Researcher: The target is the putative damage-inducible protein DinB.

Target sequence: MTQIIEQVPVHLFNHLEREGAWSIGQVCQHLVMTELLFIKAIKQGLAADDLNAPSRQIDLLANEKRKFESPDFAKPQKDEVLTNEIMNKNLTETRRNLLKLIEGEEDLTIFNGKAAKHPFFKELSLKQWIELLYIHEARHISQILRIQRFNVP

Starting nanobody, numbered sequentially: QVKLEESGGGLVQAGGSLRLSCAASERTSSPLVFAWFRQAPGAEREFVAVINWDSGNTYYADSVKGRFTISRDNAKVTVYLQMNNLKREDTAVYFCAVNESGVFYPRPNYGYYWGQGTQVTVSS

Predicted starting complex, target first:
């Protein structure tokens, strides 16, 4: 992620392709805020006493193909001018905190058994929360690369 | 709840220096970001400087780069703002702020806990 946005010219970072579209900077802000929400959900699941993750198969790719309305916290601010430097630092720090949270557990199989509630999928195992974060990030990486490709002279 | 206590404000002549301190009431395992904001009379609270507690990474508003330095004392859970070459436009109430997310934004409405503020007045 950070290598991708390091190469984005300053004038493109906050460029809006059209009214209602997100700039690269706004996509980065959304990724940061979404990861903070996922970290919170995972922490809550780890603190729970029981192992009650659903056994049913859940199609996590549905999030990739459907645009769900983000919570207000995760939505970018309309008029905010964002810097590549701030977004790189924030993306790095949120990922470092996620990895510390995962690596702090000696037995990683607890991520299969513990769960947290999701607004669309109802309940996901903590492993599924991590998988969903990867899918969400990959979709937005593709969005950033598309903006960069089609808006560079 | 982290509680913050600022000190070190006062009256200083233009070109002078001050050092602000901000002590946190307790240590936490959460990622910490400490920031200084300031608010002049009739203005909105604006970002000054920030330090990520764990990494030591800093960032400054353009108006203070080269004049102000944010630093930390791990043993005391205290951050400092060294302000050099002070100007009249630096006159404001300075607020220490902390968040426990490890993410910093230069906006005052992002999830910060706030100190009560300390007055800095720069005279000609």
């Amino acid at each position: 992620m950070t290598q991708i946005i390091e190469q984005v010219p300053v004038h493109l970072f906050n460029h809006l392709e059209r009214e209602g579209a997100w700039s690269i900077g706004q996509v980065c802000q959304h990724l940061v805020m979404t990861e903070l929400l996922f970290i919170k959900a995972i922490k809550q699941g780890l603190a729970a006493d029981d192992l009650n993750a659903p056994s049913r198969q859940i199609d996590l790719l549905a999030n990739e193909k459907r645009k769900f309305e983000s919570p207000d916290f995760a939505k970018p601010q309309k008029d905010e001018v964002l810097t590549n430097e701030i977004m790189n630092k924030n993306l790095t720090e949120t990922r470092r905190n996620l990895l510390k949270l995962i690596e702090g557990e000696e037995d990683l199989t607890i991520f299969n058994g513990k769960a947290a509630k999701h607004p669309f999928f109802k309940e996901l195992s903590l492993k599924q929360w991590i998988e969903l974060l990867y899918i969400h990030e990959a979709r937005h990486i593709s969005q950033i690369l598309r903006i960069q490709r089609f808006n560079v002279p | 709840q982290v509680k913050l206590e600022e000190s070190g404000g006062g009256l200083v002549q233009a070109g002078g220096s001050l050092r602000l301190s901000c002590a946190a009431s307790e240590r936490t395992s959460s990622p910490l970001v400490f920031a200084w904001f300031r608010q002049a009379p009739g203005a909105e609270r604006e970002f000054v400087a920030v330090i990520n507690w764990d990494s030591g990474n800093t960032y400054y508003a353009d108006s203070v780069k080269g004049r102000f330095t944010i630093s930390r004392d791990n043993a005391k859970v205290t951050v400092y703002l060294q302000m050099n070459n002070l100007k009249r436009e630096d006159t404001a109430v300075y607020f220490c702020a902390v968040n426990e997310s490890g993410v910093f934004y230069p906006r005052p409405n992002y999830g910060y806990y706030w100190g009560q503020g300390t007055q800095v007045t720069v005279s000609s």

Modeller: All structures and binding effects here are computed, and only experiments could confirm them.

Researcher: Before I order Ser55Arg in the binder's CDR2, does it hurt binding?

Modeller: No, it's predicted to be essentially neutral. Neither version has a reliable placement on DinB, so there are no contacts to interpret. The starting design remains the baseline.

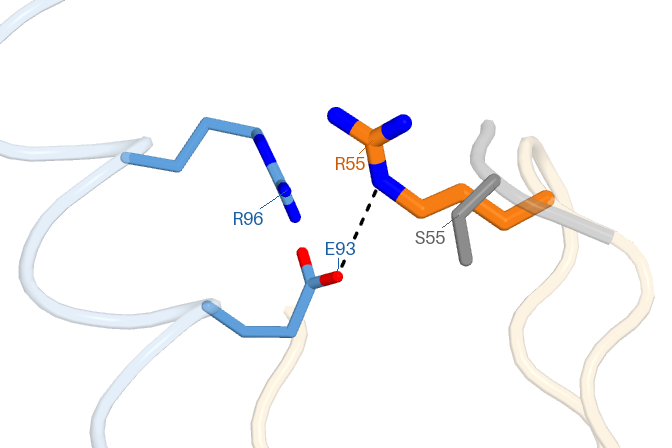
Ser55Arg with target Glu93 and Arg96, showing the old side chain in gray, the new in orange and target residues in blue. In every panel, a dashed line is a polar contact in that particular model; the description keeps to bonds found in a majority of the models.

Researcher: Does Pro31Asp in CDR1 compromise binding relative to the baseline?

Modeller: Yes, predicted binding weakens, so proline stays. The replacement trades a rigid ring for a negative charge, but docking is uncertain before and after, leaving the cause open.

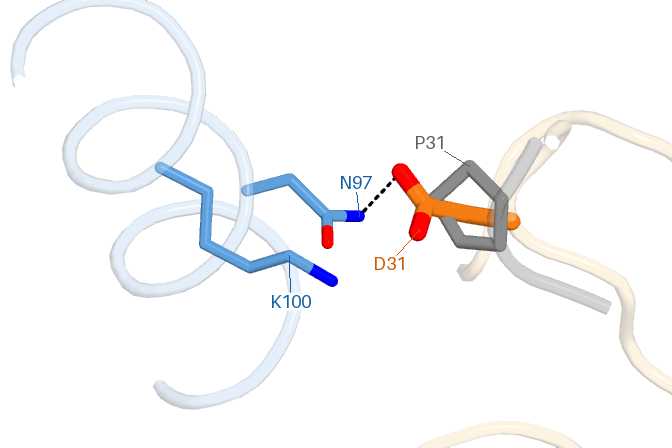
Pro31Asp with target Asn97 and Lys100.

Researcher: Does the CDR3 mutant Pro106Met bind more tightly or more loosely?

Modeller: More tightly, by prediction, and it becomes the baseline. The nanobody now takes a well-defined position, with Met106 against Ile86 on a target helix. A flexible, nonpolar side chain plausibly suits that hydrophobic spot, though removing proline may also free the loop.

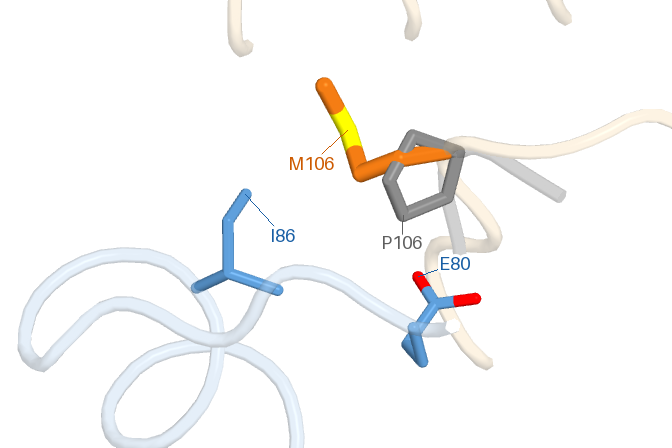
Pro106Met with target Glu80 and Ile86.

Researcher: On this new baseline, would Pro31Asn hurt?

Modeller: Yes, modelled binding suffers. Pro31 rests against target Asn97, while asparagine hydrogen-bonds to it instead. Since aspartate also loses here, I infer that proline's shape or rigidity is worth more than a polar group.

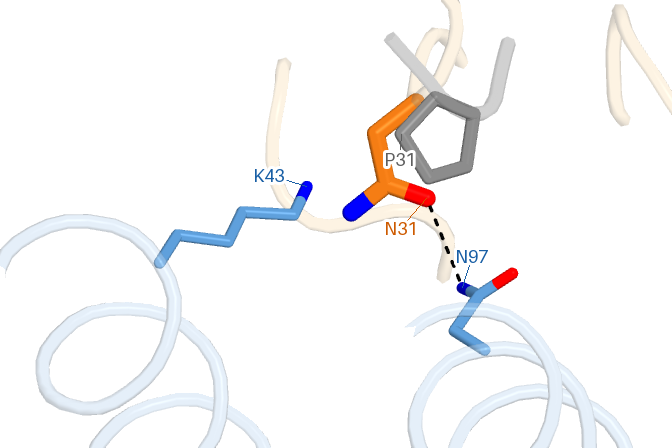
Pro31Asn with target Lys43 and Asn97.

Researcher: Does Asn52His in CDR2 compromise binding?

Modeller: Yes, it's expected to. Histidine keeps asparagine's packing against target Glu93 and adds a hydrogen bond to it. Binder Val103 also gains contact with target Thr94, and binder Tyr105 and Tyr110 with target Met33. These gains don't explain the loss; perhaps the larger ring fits less comfortably. Asn52 stays.

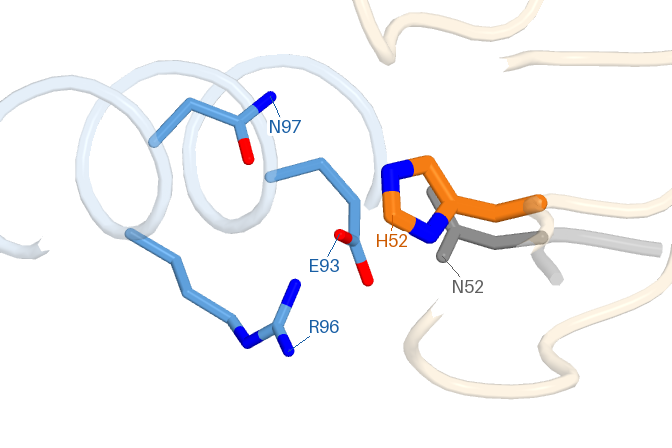
Asn52His with target Glu93, Arg96 and Asn97.

Researcher: Is binding tighter or looser with Val103Ile in CDR3?

Modeller: Neither; it's predicted to bind about as well, so valine stays. Both side chains nestle against target Val32, Leu36 and Asn90, suggesting that the extra carbon adds little. Binder Ser55 and Asn57 lose their hydrogen bonds to target Glu93, with no evident net cost.

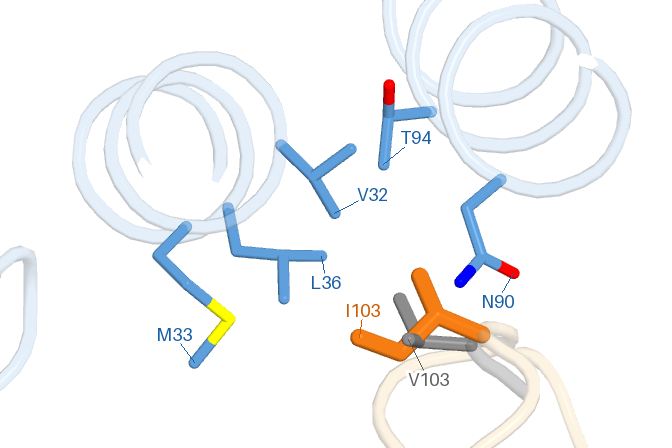
Val103Ile with target Val32, Leu36 and Asn90.

Researcher: Before Asn57Arg in CDR2 goes on the order sheet, does it hurt binding?

Modeller: Yes, predicted binding suffers badly. The baseline's Asn57 hydrogen-bonds to target Glu93, whereas the mutant has no dependable docking position. Arginine might seem a natural partner for glutamate, but that target helix also carries Lys89 and Arg96, which may repel it.

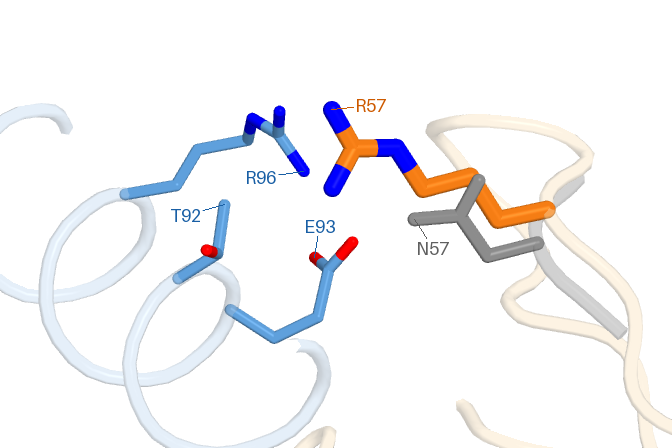
Asn57Arg with target Thr92, Glu93 and Arg96.

Researcher: Does Asn52Arg compromise binding relative to the baseline?

Modeller: Yes, severely, in the prediction. Asparagine's packing against target Glu93 gives way to an uncertain arrangement of the whole complex. With histidine also losing, I suspect this position needs a compact side chain.

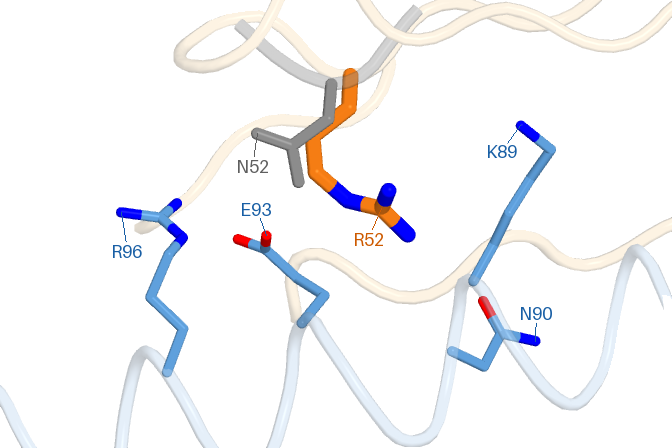
Asn52Arg with target Lys89, Asn90, Glu93 and Arg96.

Researcher: Does the CDR2 mutant Asp54Asn hold DinB more tightly or more loosely?

Modeller: More loosely, as modelled. Aspartate forms a salt bridge with target Lys100, while the similarly sized but neutral asparagine finds no lasting partner, which points to the charge mattering. Binder Ser55 and Asn57 also lose their hydrogen bonds to target Glu93, although binder Tyr105 gains contact with target Met33.

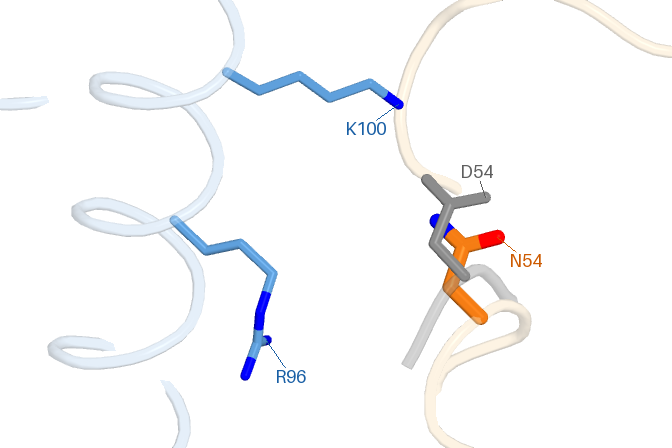
Asp54Asn with target Arg96 and Lys100.

Researcher: And if I order Asp54Gln, does that hurt?

Modeller: Yes, computed binding falls sharply. Glutamine cannot reproduce the salt bridge to target Lys100, and the nanobody no longer docks convincingly. Both amides remove the charge, and glutamine's extra length may add a poor fit. Asp54 stays.

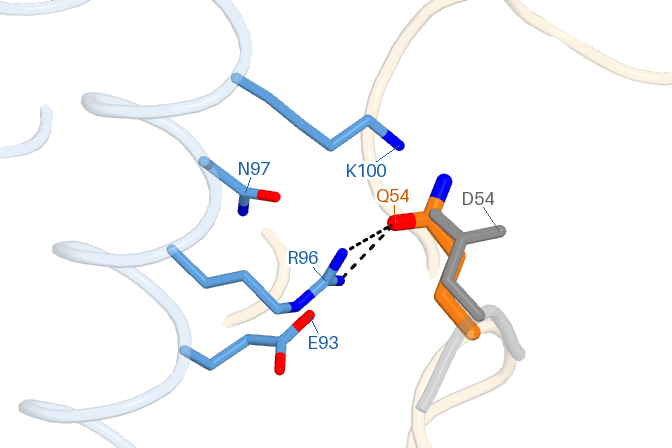
Asp54Gln with target Glu93, Arg96, Asn97 and Lys100.

Researcher: Does Tyr59Lys in CDR2 compromise binding?

Modeller: Yes, it's predicted to be far weaker. Tyrosine lies against target Glu85 and Ile86, and with lysine no trustworthy placement emerges. The broad ring probably supplies packing that a thin, charged chain cannot, even with a glutamate nearby.

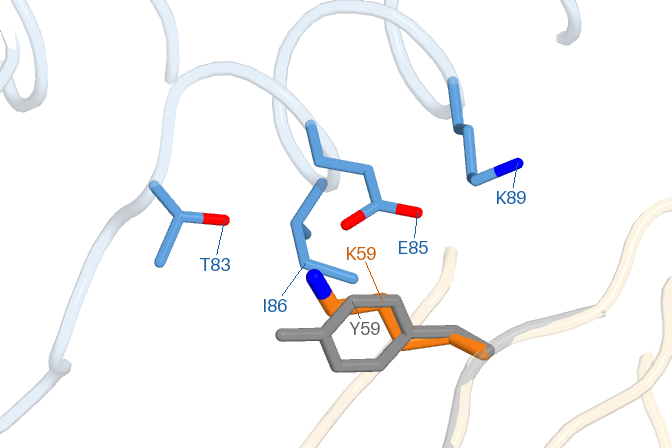
Tyr59Lys laid onto the baseline's pose, with target Glu85, Ile86 and Lys89.

Researcher: Does Asn57Asp bind more tightly or more loosely than the baseline?

Modeller: More tightly, the prediction says, so it's carried forward. Position 57 exchanges its hydrogen bond to target Glu93 for a salt bridge with target Lys89. Elsewhere, binder Tyr105 picks up target Met33, and binder Ser55 loses its hydrogen bond to Glu93. Charge matching with Lys89 could explain both aspartate's gain and arginine's loss.

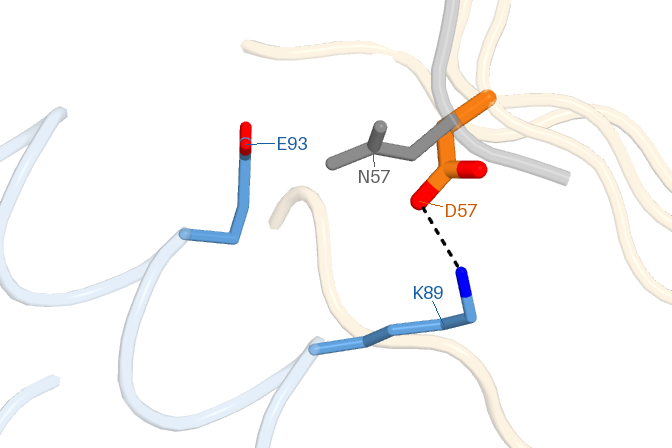
Asn57Asp with target Lys89 and Glu93.

Researcher: Before I order Ser55Thr in CDR2 together with Ser101Thr and Tyr110Asn in CDR3, does the combination hurt?

Modeller: No, it's actually predicted to help, and all three join the baseline. Ser55 has no stable contact, whereas Thr55 just grazes target Glu93 and Arg96. Thr101 sits against target Leu36 as serine does, and its extra methyl may suit that nonpolar neighbor. Asn110 gives up tyrosine's packing against target Gln77. Because the replacements arrive together, none can take individual credit.

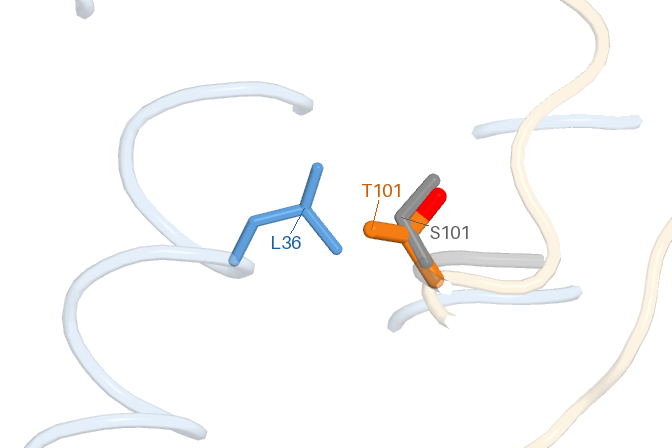
Ser101Thr with target Leu36.

Researcher: Does Asp57Pro compromise binding relative to that baseline?

Modeller: Yes, expected binding drops, so aspartate stays. Asp57 both packs against target Lys89 and forms a salt bridge with it, while proline makes no consistent contact. That again suggests the negative charge matters, though proline could also distort the loop.

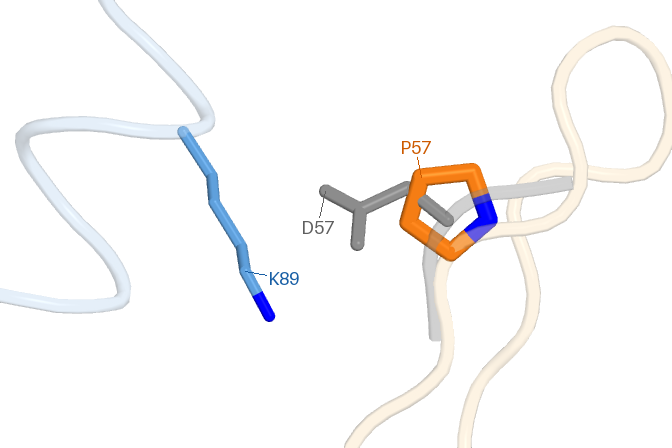
Asp57Pro with target Lys89.

Researcher: Is the CDR3 mutant Phe104Ile a tighter or looser binder?

Modeller: Tighter, as computed, and it becomes the baseline. Isoleucine preserves phenylalanine's packing against target Lys89 and its backbone hydrogen bond to Asn90, and also reaches target Ile86. The branched chain may fit this helix surface better than a flat ring. Binder Tyr59 gains packing against Lys89 as binder Asp57 loses it, and binder Tyr105 meets target Glu80. The predicted gain comes despite binder Asp54 approaching the target's likewise negative Glu93.

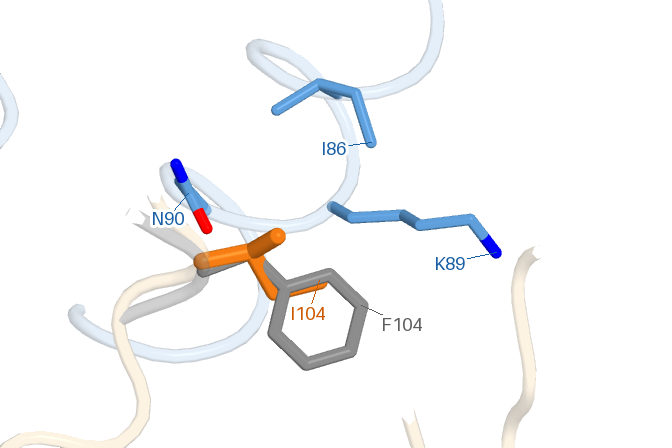
Phe104Ile with target Ile86, Lys89 and Asn90.

Researcher: Which design is best overall?

Modeller: The one combining Ser55Thr, Asn57Asp, Ser101Thr, Phe104Ile, Pro106Met and Tyr110Asn. It's predicted to bind far better than the start, with a confidently modelled interface.

Its sequence is: QVKLEESGGGLVQAGGSLRLSCAASERTSSPLVFAWFRQAPGAEREFVAVINWDTGDTYYADSVKGRFTISRDNAKVTVYLQMNNLKREDTAVYFCAVNETGVIYMRPNNGYYWGQGTQVTVSS

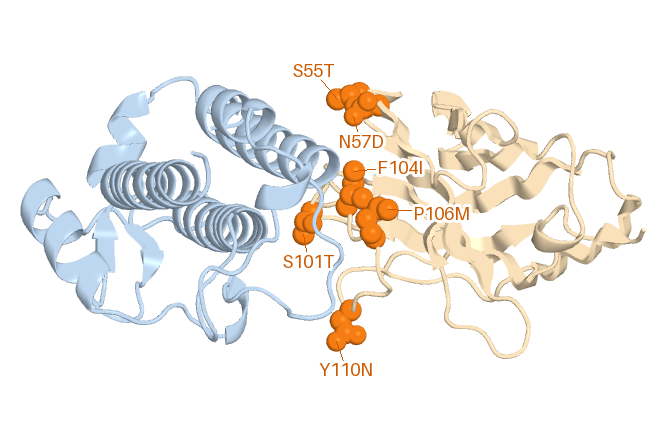
The final complex, with DinB pale blue, the nanobody pale orange and side chains that differ from the start as orange spheres.

Researcher: What does this target want from a binder?

Modeller: The predictions favor acidic CDR2 side chains facing the basic residues of a target helix. Binder Asp57 pairs with Lys89, and binder Asp54 with Arg96 in the final design, or Lys100 earlier. Nearby, the binder's compact Asn52 hydrogen-bonds to target Glu93, and its aromatic Tyr59 covers target Glu85, Ile86 and Lys89. In CDR1, Pro31 is preferred against target Asn97.

In CDR3, they favor nonpolar packing: valine or isoleucine at 103 against target Val32 and Leu36, with Ile104 and Met106 converging on target Ile86. A target loop provides further contacts, where binder Tyr105, Met106 and Arg107 gather around Glu80 and Val81, and binder Asn109 hydrogen-bonds to Gln77.

They argue against bulky residues at binder position 52, neutral amides at 54, arginine or proline at 57, lysine at 59, and aspartate or asparagine at 31. An added hydrogen bond alone is no reason to keep a replacement, since both Pro31Asn and Asn52His gain one while predicted binding weakens.